Designing an antibody Fv against a DUF306 protein

A lone arginine stands out among the acidic and hydrophobic residues of this site, a patch of strands and loops on the DUF306 domain-containing protein of Corynebacterium halotolerans. Every structure and binding outcome here comes from computation, not from measurement.

Target sequence: MAVGAAAGALLLCGCDSPPGEDAPDPEGTWGSREPGHPELTLEADGRAHGTDGCNQFTGSWYLADTEITFVDMTSTLMACENVDDWFADAATATIDDDTMHCFDAAGREIGTLPRQG

Starting Fv: VH: DVQLQESGPSLVKPSQTLSLTCSVTGDLVKDARWSWIRKFPGNRLEYMGYVNNRGKTRYNPSLKSRISITRDTSKNQYYLDLNSVTTEDTATYYCANYGFTYWGQGTLVTVSA VL: DIVLTQSPATLSVTPGNSVSLSCRASQSVVKLLHWYQQKSHESPRLLIKYATTLESGIPSRFSGSGSGTDFTLSINSVETEDFGMYFCQQTMSFPWTFGGGTKLEIK

Computed backbone of the complex, before any changes:
């Protein structure tokens, strides 16, 4: 889809979105380029890839309504000292302006990623 | 260990408001997103709605004019209010986290005169 | 609302045999389809998330497959503790909806 992987979801987001949560624009790169920090790239074709600060990962993303879901995420299996690799536990996310709020599988917010650039 | 437990009346009269409490231990209500689900006689499940970690809610449109989900983060609880109930609201009510990995035990609420 | 149709409504099986349970969506849910088990007087238990991902702590005899509109839950070598109700649920489009369930019972 030429308008991100979530064009259908963007068309549906006009009905029940809270104020300040207009149709999200997930495509692009989020997080930090600094070593030891998470960096996530969401491609228009639904591919996701990046690092949790320690391991490299690849997978898929889907936009359902206003929520991003990460699916089939696989990663390398390195051990890293002194790295908070919290993004490894991310299952879903929401976007508030230029901040991605990431949640684990239980629904707990576990971190945020700023939009790059 | 996260645990959820529903509490409230088991019998409510038609036209009244059904009010339930979900008590949460092992996690903070303020940090997560929380759901209400109900199961009707005959095994039909219905997702009712959620409250997110910023206090915003989303409700099943079939219930929008009648449902309210609120929370009290100081008591680590969240709540369901369903107003103007009828006998068709008789069901077992469950609280659960947003990811559906933790569920309360369920509480049967019967609506009858 | 997306309607999920589960079949069969009841499935009788002898322990040790394998079964497959079907869930069909009225429109594509991609892979945002989840499976639950519910035994009598218990709360639902998440088995499979996102069509194919086994939830932590669930025995490996459970597996899920499918995408789009057609999904299958498979139980390889059914054990006596597996009898009960099985529900599918979609989270592609709000309100999230459940299927009508399949009862798995001893033959």

Binder residues carry H: for the heavy chain or L: for the light chain, and target residues have no prefix. Numbering runs sequentially along each chain and follows no antibody scheme.

In the starting model, the heavy chain meets the target loop from A106 to E109, where the arginine, R108, forms a salt bridge with H:D27. Binder arginines H:R33, H:R54 and H:R58 pair with E67, E109 and D65, respectively. The light chain rests against strand residues Y62, T69 and V71, while L:K31 pairs with D72.

1. What do H:A32D and H:N97F do together? In CDR-H1, H:A32 lies against R108, and in CDR-H3, H:N97 hydrogen-bonds to the backbone of A106. Result: Predicted affinity is far lower than for the starting design, which remains the running best. No reliable bound arrangement emerges. Phenylalanine cannot make the asparagine's hydrogen bond, and both new side chains may crowd the target loop, but their effects cannot be separated.

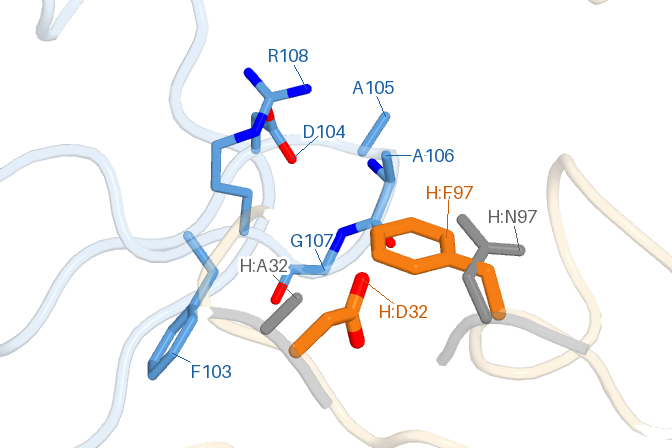
H:A32D and H:N97F are overlaid on the earlier pose near A106 and R108, with old side chains gray, new ones orange and target residues blue. The close-ups each come from a single predicted structure, whose polar contacts are dashed; the discussion ignores those that don't recur across predictions.

2. How does the light chain respond to L:K31H with L:T52Y? The CDR-L1 lysine forms a salt bridge with D72, which the CDR-L2 threonine only grazes. Result: The variant underperforms the running best in silico. The binder shifts, L:H31 lies against Y62 and V71, L:Y52 hydrogen-bonds to D72, and L:Y50 leaves V71. The new contacts may not repay the lost charge pair, though neither replacement is tested alone.

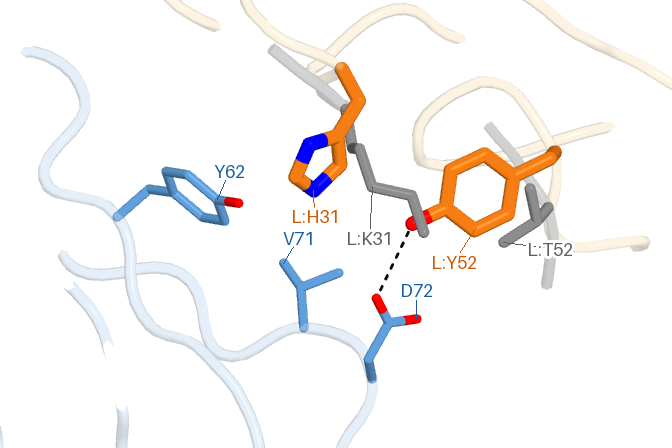
L:K31H and L:T52Y are shown with Y62, V71 and D72.

3. What happens when H:G99Y adds a ring to CDR-H3? The glycine makes only glancing contact with A105, A106 and G107. Result: The predicted effect is strongly negative, and the binder can no longer be placed with confidence. Glycine's lack of a side chain probably lets the loops approach closely, or allows a backbone shape that other residues resist.

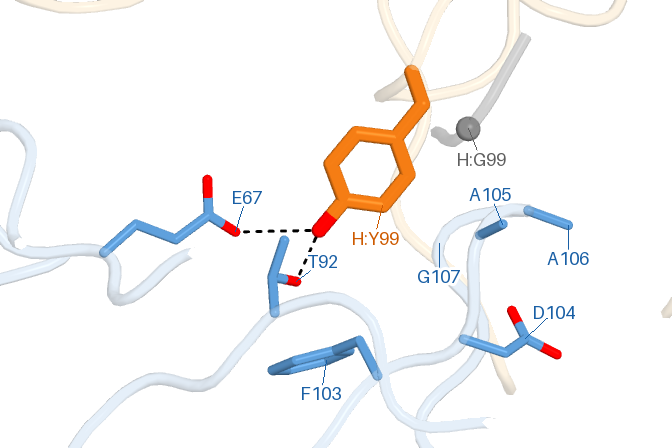
H:G99Y appears beside the target stretch from F103 to G107.

4. What follows from H:N53K and H:R54S in CDR-H2? Both original residues engage E109, the asparagine by a hydrogen bond and the arginine by a salt bridge. Result: This variant is expected to be a much weaker binder than the running best. With no dependable model of the complex, the cause is uncertain. Moving the positive charge along by one position may spoil its alignment with E109.

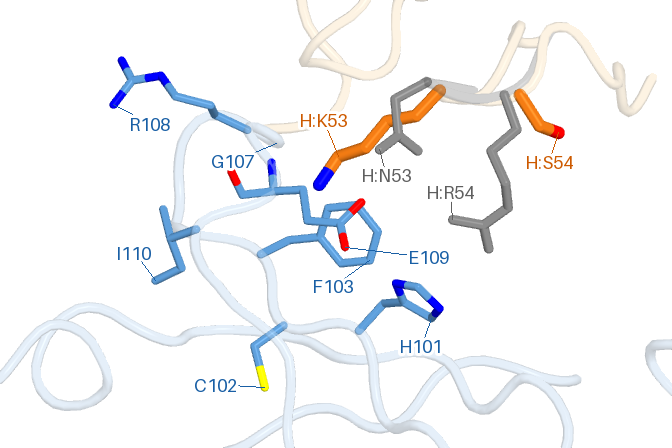
H:N53K and H:R54S are superimposed on the earlier pose near R108, E109 and I110.

5. What about H:G99R, which puts a long, charged side chain where glycine skims A105 through G107? Result: It is far inferior by the score, and no convincing binding mode is found. Since flexible arginine fares as poorly as aromatic tyrosine, limited room or backbone geometry seems a likelier cause than charge.

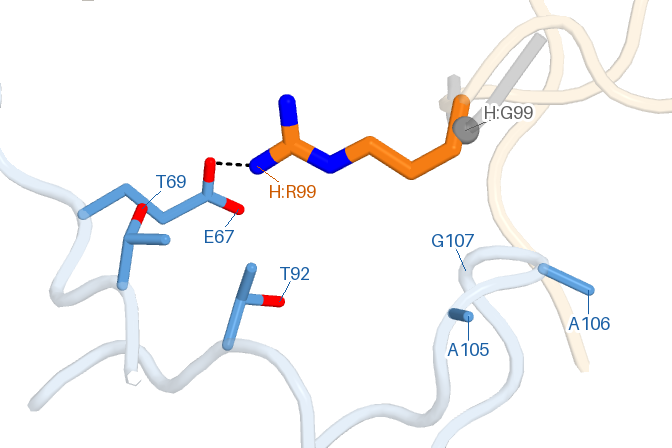
H:G99R is drawn with E67, T92 and A105 through G107.

6. How does L:M92Y in CDR-L3 compare? The methionine brushes L63, A64 and D65. Result: Predicted affinity is essentially unchanged, and the replacement is not kept. The tyrosine settles against A64, but covering so small a side chain apparently adds little.

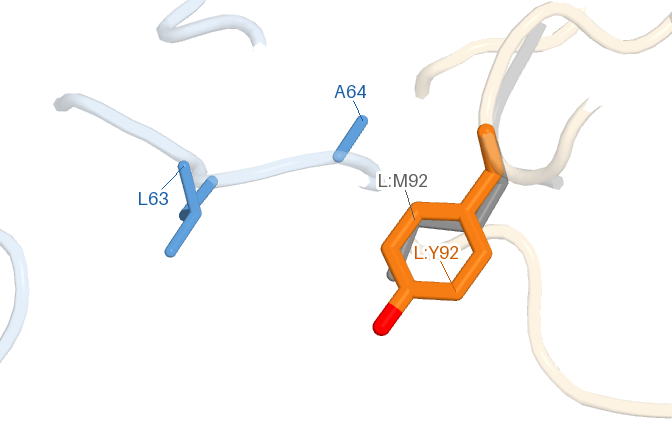
L:M92Y is shown next to L63 and A64.

7. What is the effect of H:R33Y with H:R54K? H:R33 forms a salt bridge with E67, hydrogen-bonds to T92, leans on F103 and makes a backbone hydrogen bond with G107. H:R54 pairs with E109. Result: The variant badly underperforms in silico and has no trustworthy placement on the target. Lysine preserves a positive charge while tyrosine removes one, so the lost pairing with E67 is a plausible cause, although this variant does not isolate it.

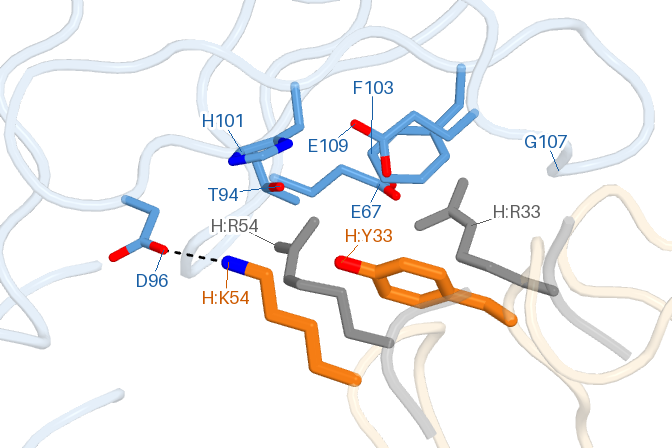
H:R33Y and H:R54K appear with E67, F103, G107 and E109.

8. What does H:K56R change? This CDR-H2 lysine has no persistent contact with the target. Result: The predicted effect is about neutral, so the running best stands. The binder shifts and the arginine reaches E21, outside the main site. A salt bridge can gain little when it costs bound water and side-chain freedom, which may be the case here.

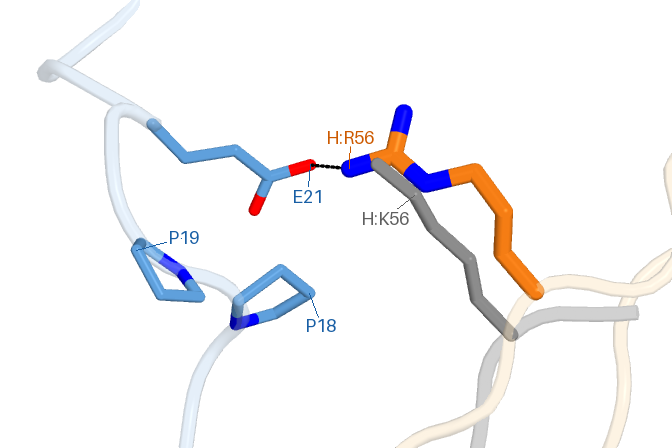
H:K56R is pictured with P18, P19 and E21.

9. How does H:R33V fare alone? It replaces the CDR-H1 arginine that touches E67, T92, F103 and G107. Result: Predicted affinity is much lower, and the bound arrangement becomes uncertain. Valine, like tyrosine, offers no positive charge to E67. This single replacement shows that the arginine matters in the models, probably for both its charge and its reach.

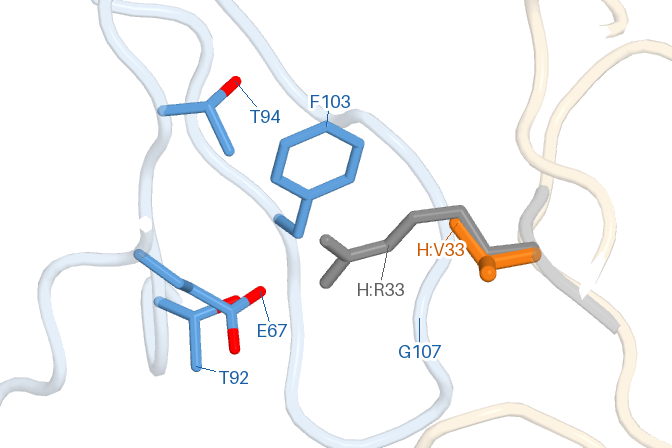
H:R33V is laid over the earlier pose among E67, T92, F103 and G107.

10. What if H:K56D reverses the charge of the CDR-H2 lysine that lacks a steady partner? Result: The variant outperforms the starting design in silico and becomes the running best. The aspartate makes no lasting contact either. As the binder shifts, H:Y98 meets G107, while H:R33 loses its hydrogen bonds to T92 and G107, and H:N97 loses its bond to A106. These contacts do not explain the gain.

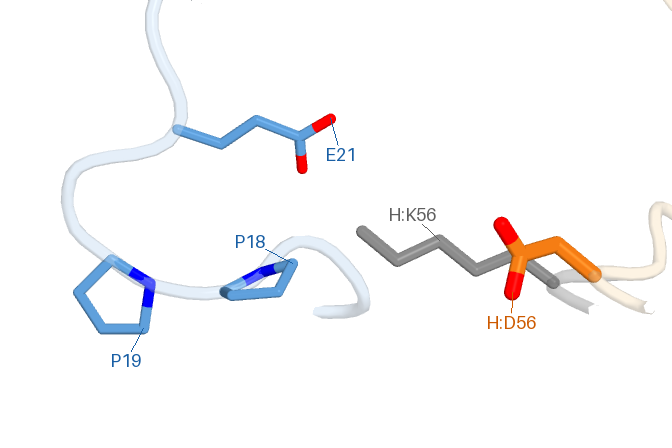
H:K56D is shown with P18, P19 and E21.

11. With H:D56 carried forward, what does H:A32T do? The alanine sits against R108. Result: The variant is expected to be a weaker binder than the running best. In a shifted pose, threonine touches G107 as well as R108, and H:Y98 gains a hydrogen bond to T92. Added contacts need not mean a better fit, and the branched side chain may displace CDR-H1 from a more favorable position.

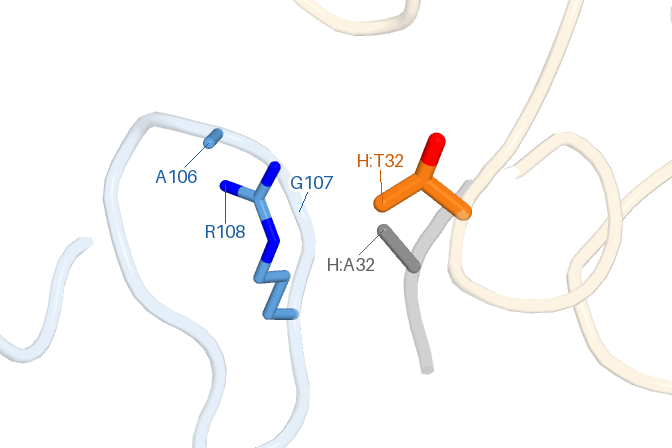
H:A32T is seen beside A106, G107 and R108.

12. What comes of H:Y98W and H:T101E in CDR-H3? The tyrosine hydrogen-bonds to E67 and lies against E67, A106 and G107, while the threonine has no stable contact. Result: Predicted affinity is higher, and both replacements join the running best. The pose adjusts so that tryptophan covers T92 and A105 through G107. A106 also gains contact with H:A32 and a backbone hydrogen bond with H:R33. The broad indole plausibly suits this stretch of small residues. H:E101 finds no steady partner, but it may still contribute indirectly.

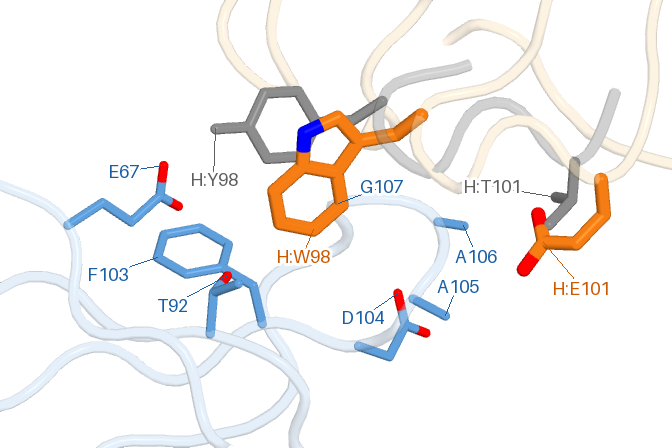
H:Y98W and H:T101E appear with E67, T92 and A105 through G107.

13. How do H:L28D and H:A32V affect CDR-H1? H:L28 makes a backbone hydrogen bond to R108, and H:A32 now nestles against A106 and R108. Result: The pair is far inferior to the running best by the score. The binder moves, H:D28 has no lasting contact, and valine meets G107 and R108. Hydrogen bonds form with E109, but the backbone bonds from H:R33 to A106 and L:F94 to D65 disappear. Valine may crowd the loop as threonine seems to, and removing leucine may also disturb its shape.

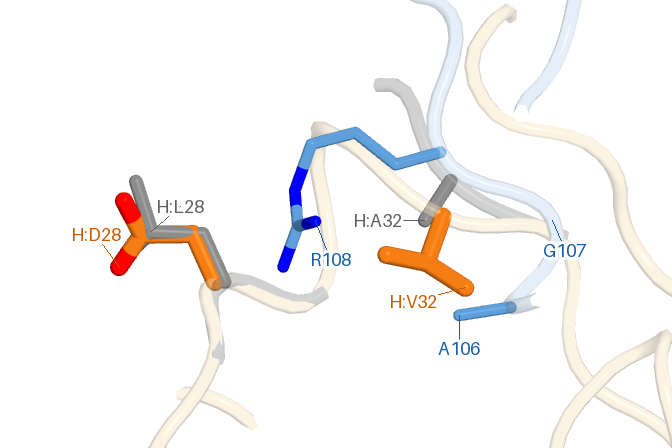
H:L28D and H:A32V are shown near A106 through R108, with the old binder overlaid on the new pose.

14. And if H:A32V comes with H:D27L? The alanine contacts A106 and R108, and the aspartate forms the salt bridge with R108. Result: The predicted effect is sharply negative. Leucine only skims A106 and R108, while valine again meets G107 and R108. In the altered pose, the backbone bond of H:R33 moves from A106 to G107, and H:W98 loses contact with both. The missing charge pair and the added bulk could each be responsible.

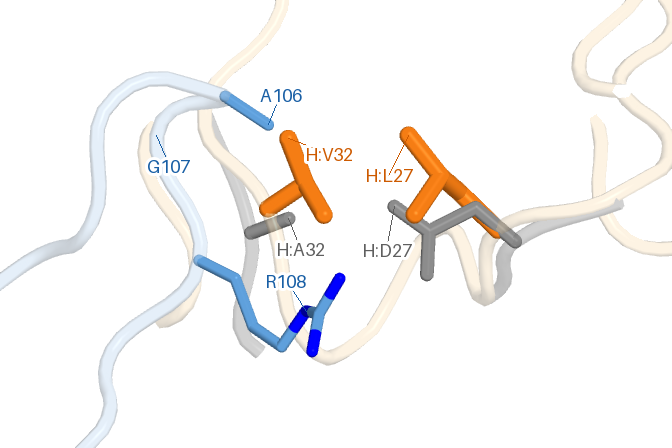
H:D27L and H:A32V appear near A106 through R108, with the old binder fitted onto the new pose.

15. What does H:W98V do, given that the tryptophan spans T92 and A105 through G107? Result: The variant is expected to be a far weaker binder than the running best. Valine makes no sustained contact, the binder shifts, and H:A32 and H:R33 lose their hold on A106. A large aromatic face seems needed to reach this surface, which tyrosine and tryptophan both do.

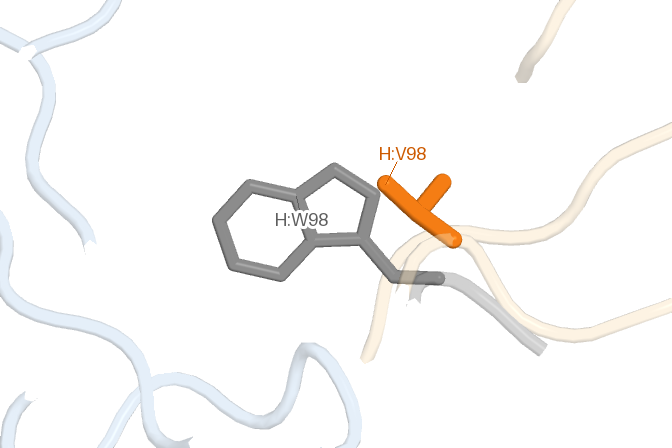
H:W98V is shown with the old binder placed on the new pose and no target residue near enough to draw.

16. How does L:Y50H in CDR-L2 play out? The tyrosine rests on strand residues T69 and V71. Result: The variant is superior by the score and becomes the running best. Histidine keeps the contact with V71 but not with T69. A smaller ring may sit more comfortably against the strand, though the contacts alone do not account for the improvement.

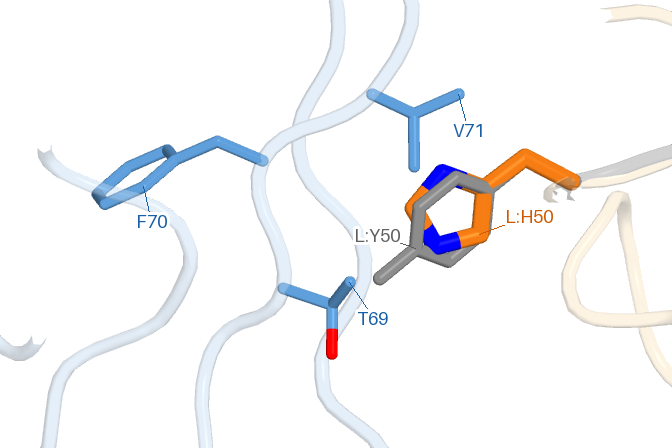
L:Y50H is drawn with T69, F70 and V71, with the old binder superimposed on the new pose.

Which design is best overall? It is variant 16, carrying H:K56D, H:Y98W, H:T101E and L:Y50H. Its predicted affinity is far higher than that of the starting design, and its interface is modelled with confidence.

Final Fv: VH: DVQLQESGPSLVKPSQTLSLTCSVTGDLVKDARWSWIRKFPGNRLEYMGYVNNRGDTRYNPSLKSRISITRDTSKNQYYLDLNSVTTEDTATYYCANWGFEYWGQGTLVTVSA VL: DIVLTQSPATLSVTPGNSVSLSCRASQSVVKLLHWYQQKSHESPRLLIKHATTLESGIPSRFSGSGSGTDFTLSINSVETEDFGMYFCQQTMSFPWTFGGGTKLEIK

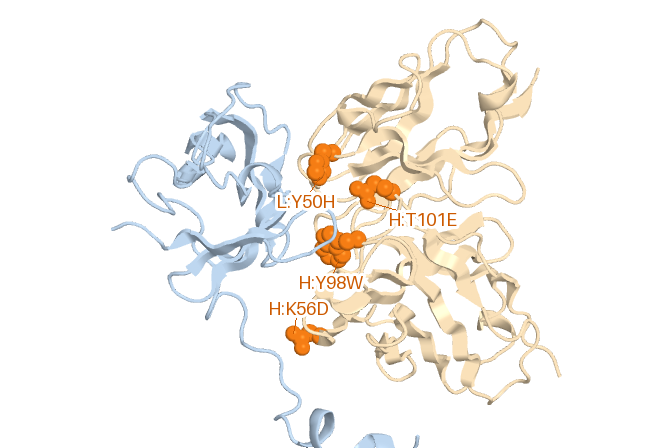
The whole final complex shows the target in pale blue, the binder in pale orange and the side chains that differ from the start as orange spheres.

What does this target want from a binder? The predictions favor a close fit around the loop from A105 to R108: a broad aromatic side chain at H:98, with a small alanine at H:32 and glycine at H:99. The best model also matches charges, pairing H:R33 with E67, H:D27 with R108, H:R58 with D65 and L:K31 with D72. Of these, only H:R33 is tested alone.

On the strands, the favored design sets aliphatic L:V30 and L:L32 against Y62 and prefers histidine to tyrosine at L:50, beside V71. L:T53 adds a hydrogen bond to D72, and L:F94 a backbone bond to D65. Aspartate is preferred at H:56 for reasons the contacts leave open.

The predictions argue against enlarging H:A32 or H:G99, shrinking H:W98 to a small aliphatic residue, or removing the charge of H:R33. Replacing H:N53 and H:R54 together also fares poorly in the starting design, although their contacts with E109 are absent from the final model. An extra contact is not enough in itself, as tyrosine at L:92 and arginine at H:56 bring no clear predicted gain.